Researcher: The target is an Imm33 domain-containing immunity protein from Bacteria, and the binder is a nanobody. Residues are numbered sequentially along each chain.

Target sequence: MSKKFKLRADEIKDVAKGCGGCIATDMITVHGKKVGYMYRDEPRNDMDSGWCFMWGKESEKYMDDPSNHEIYDVNTIANYSPDIVEFLDAPYGSAFERNAEGKLVEIDD

Starting nanobody, the first parent: QVQLVESGGALVQPGGSLRLSCAASGFTGIILGMRWYRQAPGKEREWVAGMYKSGGFISYEDSVKGRFTISRDDARNTVYLQMNSLKPEDTAVYYCNVRSRGSYWGQGTQVTVSS

The two are predicted to dock like this:
Amino acid sequence: MSKKFKLRADEIKDVAKGCGGCIATDMITVHGKKVGYMYRDEPRNDMDSGWCFMWGKESEKYMDDPSNHEIYDVNTIANYSPDIVEFLDAPYGSAFERNAEGKLVEIDD
Amino acid sequence: QVQLVESGGALVQPGGSLRLSCAASGFTGIILGMRWYRQAPGKEREWVAGMYKSGGFISYEDSVKGRFTISRDDARNTVYLQMNSLKPEDTAVYYCNVRSRGSYWGQGTQVTVSS
Repeated sequence: MSKKFKLRADEIKDVAKGCGGCIATDMITVHGKKVGYMYRDEPRNDMDSGWCFMWGKESEKYMDDPSNHEIYDVNTIANYSPDIVEFLDAPYGSAFERNAEGKLVEIDD
Repeated sequence: QVQLVESGGALVQPGGSLRLSCAASGFTGIILGMRWYRQAPGKEREWVAGMYKSGGFISYEDSVKGRFTISRDDARNTVYLQMNSLKPEDTAVYYCNVRSRGSYWGQGTQVTVSS
């Protein structure tokens, strides 16, 4: 199945190369929304960063549909939302949410 | 409030099977991920298995691949770990962990694999 991504492959720049894979919702890559919530789990394999990225306002029905999610290179998501780059080294278990001023800030559990 | 309650831990002989359960309650946000960890005496807690809510994206630590299966029952809001071909090295306290907007831990259930 082919998704209609907002950025073409030739528009992707190396801003977070070598950071591994991640999971992200289509709200970012297909609908062009900035990352509004991100969290880091233990890596699922040697290629995985453990990061999961989402718009943060997805409905439960949207999140429950497997076709709305995909594995990407972290670098790809960083092209859609460059402000994630400064947080990519955060420890496993970290989470960040976009606040009312439009900035990603770490959230406590 | 939010509670995760593990059960199913027991004493079992090598080669045996156990099914661990993690009953989740009190969540007001969307559950995003479900994981199992274990901690053996004198060792650091280690990740065992995980699943992303919406399509699986299921993964396992190498030493348990083919022997353990993570699964869930949405109707019961419960996460399972089916453990087959158990070895003495699997002896540990097993913890379930759930990601919502926070990260939540259960109290653990003891698994002992011994002759």

Modeller: Every structure and every binding outcome discussed here is computed, not measured.

Researcher: Take G33F + R101P, one edit in CDR1 and one in CDR3. Does this mutant become less sticky toward the target?

Modeller: Yes, much less sticky, by prediction, so the parent stays. In the parent, the binder's Gly33 only grazes the target's Tyr39. Its Arg101 pairs with the target's Glu97 through charge, and its backbone hydrogen-bonds to Tyr37. The mutant has no reliably placed interface, so its new contacts can't be read. Proline does remove the positive charge that faced Glu97, but two edits came together and neither can be blamed alone.

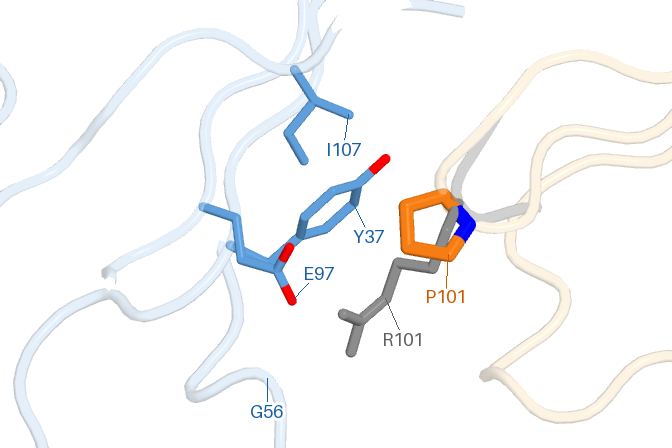
R101P, with the old side chain in gray, the new one in orange and the target's Tyr37, Gly56, Glu97 and Ile107 in blue. Throughout, dashed lines are the polar contacts of just the one model drawn; a bond that most other predictions lack is treated as absent in the text.

Researcher: Next is I30V + Y52W, in CDR1 and CDR2. Is it expected to enhance or reduce affinity?

Modeller: Expected to reduce it, plainly though not drastically. The parent is kept. Val30 still touches the target's Glu60 and adds Met63. Trp52 keeps Tyr52's contacts with Ile23, Cys52 and His69, including the hydrogen bond to His69, and also reaches Met63. The losses are elsewhere: the binder's Ser54 leaves His69, Arg99 drops its bond to the backbone of Gly93, and Arg101's backbone lets go of Tyr37. Perhaps the bulkier tryptophan shifts the binder slightly, though the pair can't be separated.

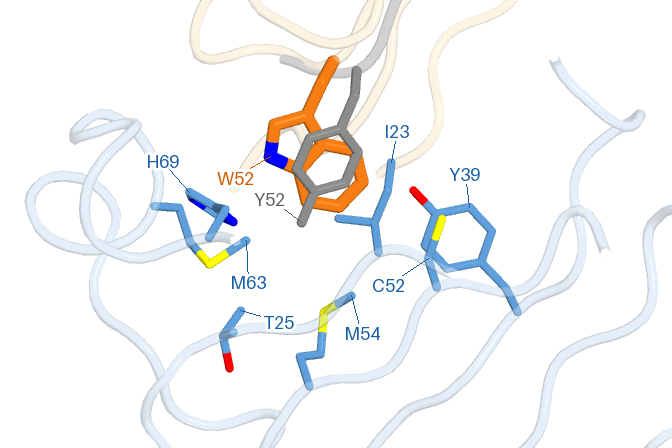
Y52W beside the target's Ile23, Thr25, Tyr39, Cys52, Met54, Met63 and His69.

Researcher: Is L32Y, in CDR1, a gain-of-affinity edit?

Modeller: No, predicted affinity is about unchanged, and the parent stays. Leu32 rests against the target's Tyr37, Tyr39 and Met54. Tyr32 keeps all three and adds Met63, while the binder's Ser54 loses its contact with His69. The gain and the loss may roughly cancel.

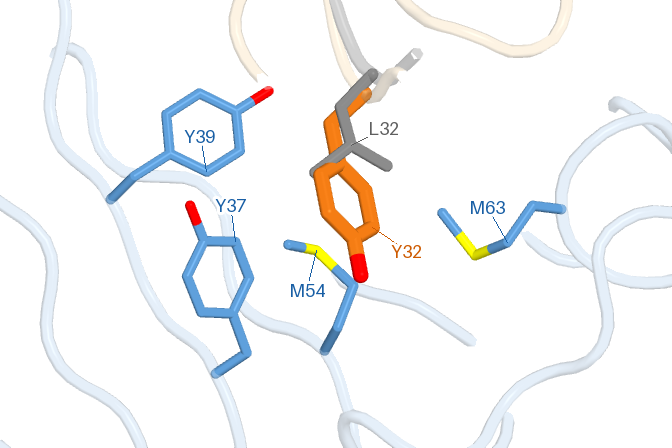
L32Y beside the target's Tyr37, Tyr39, Met54 and Met63.

Researcher: What about G33F by itself? Does the binder get less sticky?

Modeller: Yes, far less sticky, according to the prediction. The parent carries on. This mutant isolates the CDR1 edit tried earlier with R101P, and phenylalanine alone is enough to leave the binder without a dependable placement. Glycine has no side chain and lies close to the target's Tyr39, so the likely problem is a lack of room for a large ring.

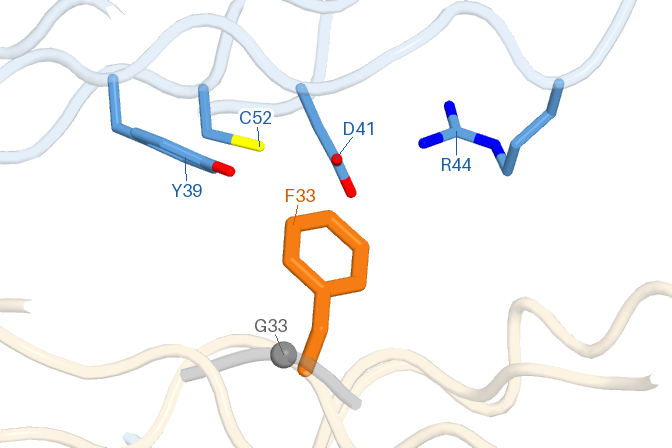
G33F beside the target's Tyr39, Asp41, Arg44 and Cys52.

Researcher: And G33V + S100Y, in CDR1 and CDR3: enhancing or reducing?

Modeller: Expected to be strongly reducing, so the parent is unchanged. The binder's Ser100 normally offers a backbone hydrogen bond to the target's Tyr37, and Gly33 sits lightly by Tyr39. With both edits, no trustworthy interface is predicted. Both replacements are larger than what they replace, so crowding is a fair suspicion, but the mutant doesn't show which edit matters more.

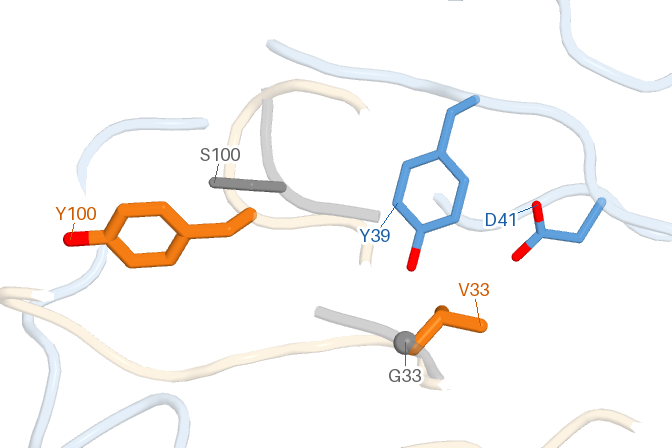
G33V + S100Y, with the target's Tyr39 and Asp41.

Researcher: Now S54T + G55V, neighbors in CDR2. Is this a gain-of-affinity pair?

Modeller: No, predicted affinity falls sharply, and the parent remains. Yet the local contacts look healthy. Thr54 still touches the target's His69, as Ser54 did, and Val55 meets Ile23 and His69, where Gly55 had no lasting contact. The binder's Ile30 also gains Met63, and its Phe57 gains Arg44. Against that, Lys53 loses its salt bridge with Glu60, and Arg101's backbone loses Tyr37. The lost charge pairing may contribute, but these contacts hardly account for so large a drop.

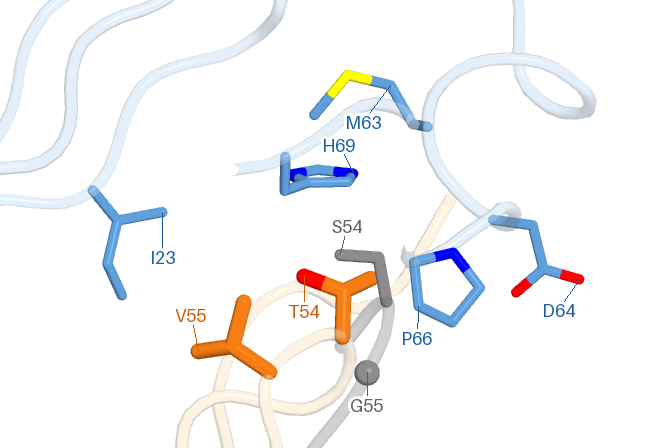
S54T + G55V beside the target's Ile23, Met63, Asp64, Pro66 and His69.

Researcher: With R35Y, in CDR1, does the binder become less sticky?

Modeller: Yes, much less sticky in the prediction. The parent stays. Arg35 lies against the target's Asp41 and forms a salt bridge with it. Tyrosine can't supply that positive charge, which probably explains much of the damage, and the mutant has no interface clear enough to interpret.

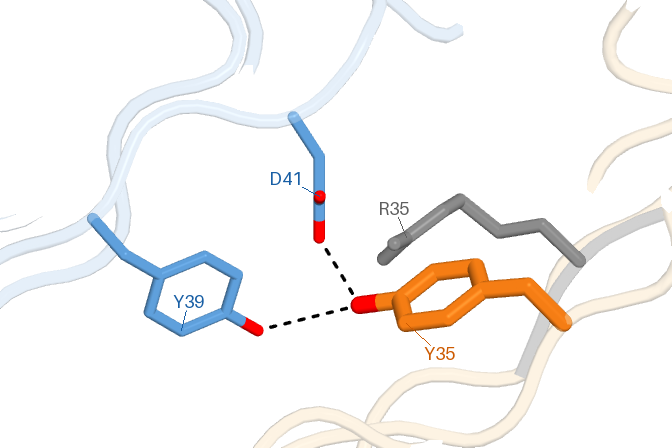
R35Y, with the target's Tyr39 and Asp41.

Researcher: R35V + S59G changes that arginine again, along with a CDR2 serine. Enhancing or reducing?

Modeller: Expected to be strongly reducing, and the parent is kept. Valine also removes the charge that met the target's Asp41, while glycine removes the small side chain that Ser59 rests on the target's Arg44. No reliable pose emerges. The loss at position 35 echoes R35Y, but what S59G adds is unknown.

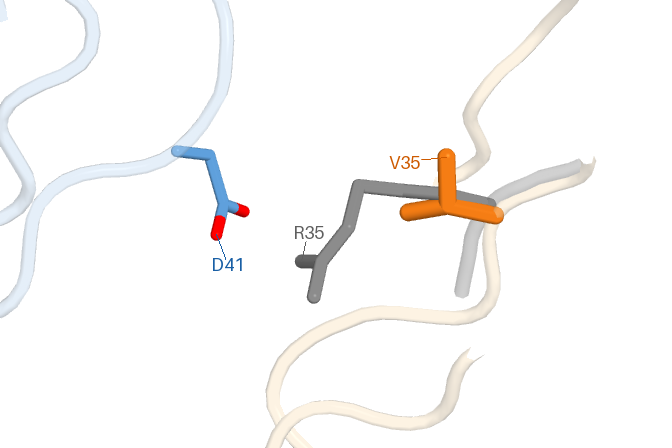
R35V laid onto the earlier design's pose, with the target's Asp41.

Researcher: Is S54T + R99K, in CDR2 and CDR3, a gain in affinity?

Modeller: No, it's predicted to cost a great deal of affinity, so the parent stands. Ser54 touches the target's His69. Arg99 does more: it lies on Tyr39, bonds to the backbone of Gly93 and forms a salt bridge with Asp109. Lysine keeps the positive charge but has fewer groups for hydrogen bonding, so it may not replace all of that. The mutant's interface is too uncertain to check, and the edits aren't separated.

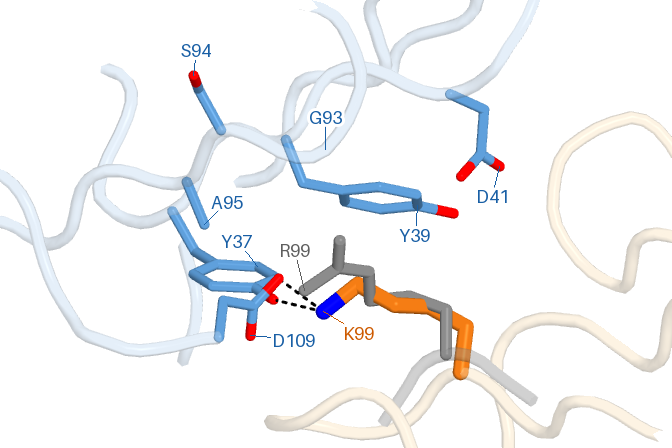
R99K beside the target's Tyr37, Tyr39, Asp41, Gly93, Ser94, Ala95 and Asp109.

Researcher: Consider L32Y + G33S, both in CDR1. Does the binder become less sticky?

Modeller: No, it becomes stickier, by prediction, and this mutant is the new parent. Tyr32 keeps Leu32's contacts with the target's Tyr37, Tyr39 and Met54, adds Met63, and gains a backbone hydrogen bond to Tyr39. Ser33 settles on Tyr39 and hydrogen-bonds to Asp41, and the binder's Ile30 reaches Met63. L32Y alone made little difference, so the serine seems to matter, either by itself or together with the tyrosine. It is small and polar, which suits a tight spot near an acid.

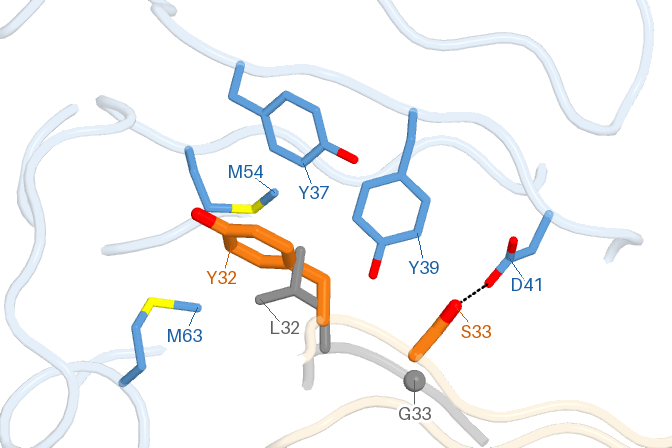
L32Y + G33S beside the target's Tyr37, Tyr39, Asp41, Met54 and Met63.

Researcher: On that parent, is K53R, in CDR2, expected to enhance or reduce affinity?

Modeller: Expected to do neither, so the parent keeps its lysine. Lys53 forms salt bridges with the target's Glu60 and Asp64. Arg53 keeps both and also touches Met63, while the binder's Ser54 gains Pro66. Both side chains are long and positively charged, which is probably why they are interchangeable here.

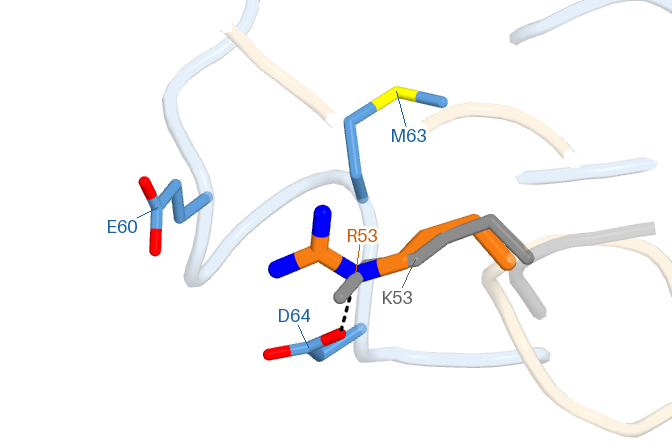
K53R beside the target's Glu60, Met63 and Asp64.

Researcher: Is Y52M, also in CDR2, a gain-of-affinity edit?

Modeller: Yes, affinity is predicted to improve, and Met52 joins the parent. The contacts alone wouldn't suggest it. Tyr52 touches the target's Ile23, Cys52 and His69, with a hydrogen bond to His69, whereas Met52 keeps only Ile23. The binder's Ser54 does gain Pro66. A flexible, greasy methionine may simply suit Ile23 better, but that is a tentative reading.

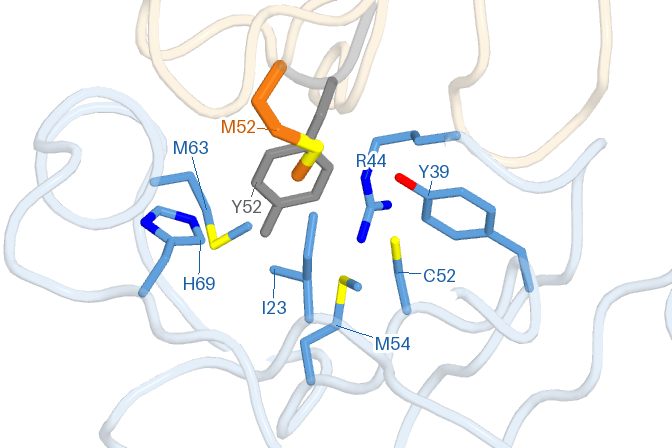
Y52M beside the target's Ile23, Tyr39, Arg44, Cys52, Met54, Met63 and His69.

Researcher: With S54Q, next along in CDR2, does the binder lose stickiness?

Modeller: Yes, it is predicted to be less sticky, by a plain margin, so Ser54 stays in the parent. Ser54 touches the target's Asp64 and Pro66. Gln54 moves to Ile23, Met63 and His69, with a hydrogen bond to His69. Some contacts appear elsewhere: Ser33 bonds to Asp41, Trp47 to Glu42, and Met52 meets Cys52. But the binder's Arg35 loses its bond to the backbone of Glu42, Tyr37 leaves Glu42, and Phe57 leaves His69. The longer side chain may gain its own contacts at its neighbors' expense.

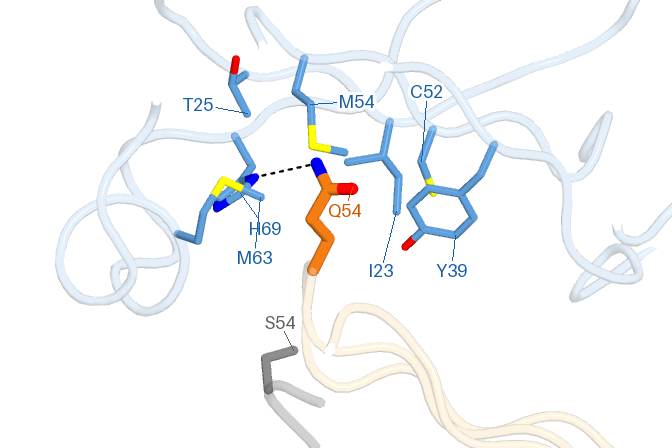
S54Q, with the old binder laid onto the new pose, beside the target's Ile23, Thr25, Tyr39, Cys52, Met54, Met63 and His69.

Researcher: Y32F + R99K pairs CDR1 with CDR3. Enhancing or reducing?

Modeller: Expected to be strongly reducing, and the parent is unchanged. Tyr32 lies against the target's Tyr37, Tyr39, Met54 and Met63. Arg99 sits on Tyr39, forms a salt bridge with Asp41 and bonds to the backbone of Gly93. The mutant has no settled interface. Phenylalanine keeps the ring and loses only the hydroxyl, so R99K may be the costlier edit, particularly as it also featured in an earlier large loss. It has never been tested alone, though.

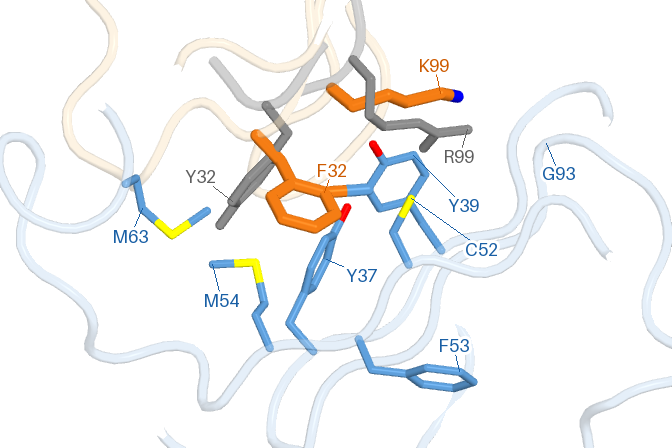
Y32F + R99K beside the target's Tyr37, Tyr39, Cys52, Phe53, Met54, Met63 and Gly93.

Researcher: Is S100N, in CDR3, a gain of affinity?

Modeller: No, affinity is predicted to drop heavily, and Ser100 stays in the parent. The contacts don't explain why. Asn100 keeps the backbone hydrogen bond to the target's Tyr37, the binder's Ser33 gains one to Asp41, and the only listed loss is Phe57's contact with Glu70.

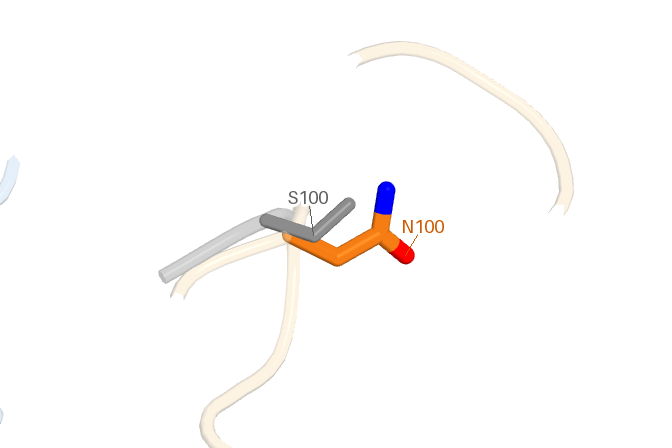
S100N, with no target residue close enough to be drawn.

Researcher: With S59I, in CDR2, does the binder become less sticky?

Modeller: Yes, far less sticky, as predicted, so the parent keeps Ser59. Ile59 still touches the target's Arg44, as the serine did. Ser33 gains a bond to Asp41, and Phe57 gains Arg44. Meanwhile, the binder's Arg35 loses the backbone of Glu42, Tyr37 loses Glu42, and Ser54 loses Asp64. A bulky, greasy side chain is probably a poor match for a charged arginine.

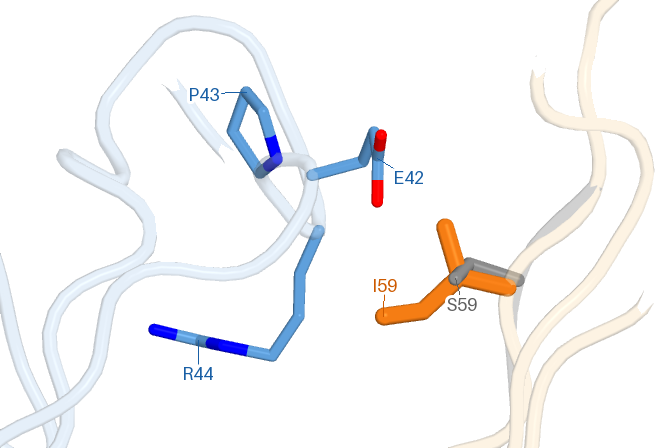
S59I, with the old binder laid onto the new pose, beside the target's Glu42, Pro43 and Arg44.

Researcher: Is G102R, in CDR3, expected to enhance or reduce affinity?

Modeller: Expected to enhance it, and Arg102 enters the parent. Gly102 only brushes the target's Asp109. Arg102 lies against Ile107 and Asp109, forms a salt bridge with Asp109 and bonds to the backbone of Asp108. A positive charge placed beside two acids is the likely reason.

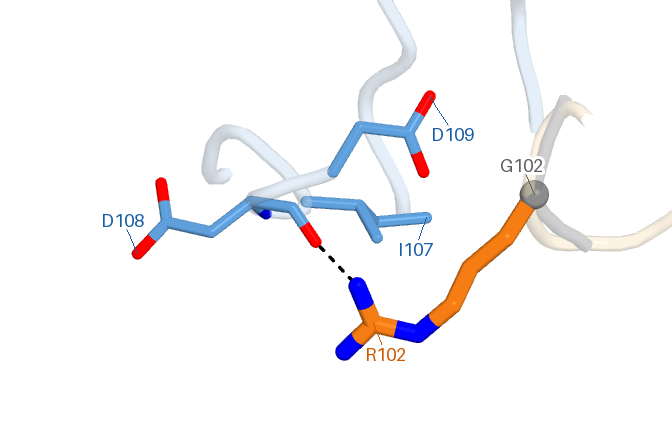
G102R beside the target's Ile107, Asp108 and Asp109.

Researcher: Which design comes out best overall?

Modeller: This last parent, which carries L32Y, G33S, Y52M and G102R. It is predicted to bind far better than the starting nanobody.

Final design: QVQLVESGGALVQPGGSLRLSCAASGFTGIIYSMRWYRQAPGKEREWVAGMMKSGGFISYEDSVKGRFTISRDDARNTVYLQMNSLKPEDTAVYYCNVRSRRSYWGQGTQVTVSS

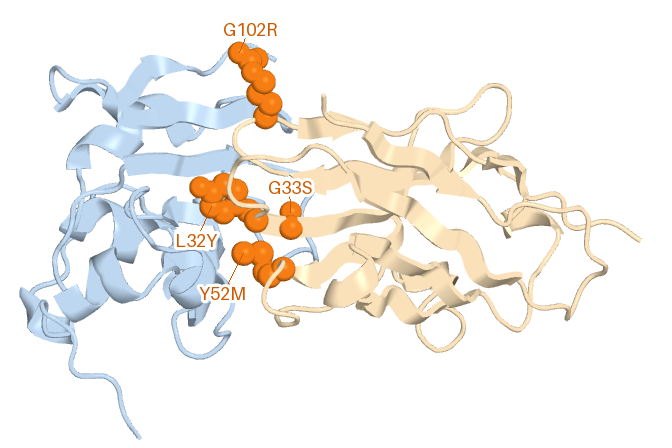
The whole final complex, with the target in pale blue, the binder in pale orange and the side chains that differ from the start as orange spheres.

Researcher: So what does this target want from a binder?

Modeller: Above all, the predictions favor positive charge facing its acids. In the final model, the binder's Arg35 and Arg99 meet Asp41, Lys53 meets Asp64, Arg101 meets Glu97, and Arg102 meets Asp109. Position 53 accepts lysine or arginine. Position 35 appears to need its arginine, since tyrosine alone fails badly. Arginine also looks preferable at 99, though lysine was only tried there alongside other edits. Proline at 101 came with the damaging G33F, so its own effect is unknown.

Position 32 suits a broad side chain against Tyr37, Tyr39, Met54 and Met63. Tyrosine is in the best design, but leucine was predicted to do about as well in the original setting. Position 33 should stay small: serine is favored, phenylalanine fails alone, and valine failed in a pair. At 52, methionine against Ile23 is favored over tyrosine, and tryptophan did worse in combination with I30V.

Serine is the safest choice at 54, 59 and 100. Glutamine at 54 costs affinity, while isoleucine at 59 and asparagine at 100 cost far more, the last for no visible reason. Phe57, near Ile23 and Ile71 in the starting model, and Trp47, near Glu42, were never varied, so their importance is only inferred from their contacts.

What to avoid is bulk at 33, loss of charge at 35, and judging an edit by its own new contacts alone. Several mutants gained contacts locally and were still predicted to bind worse.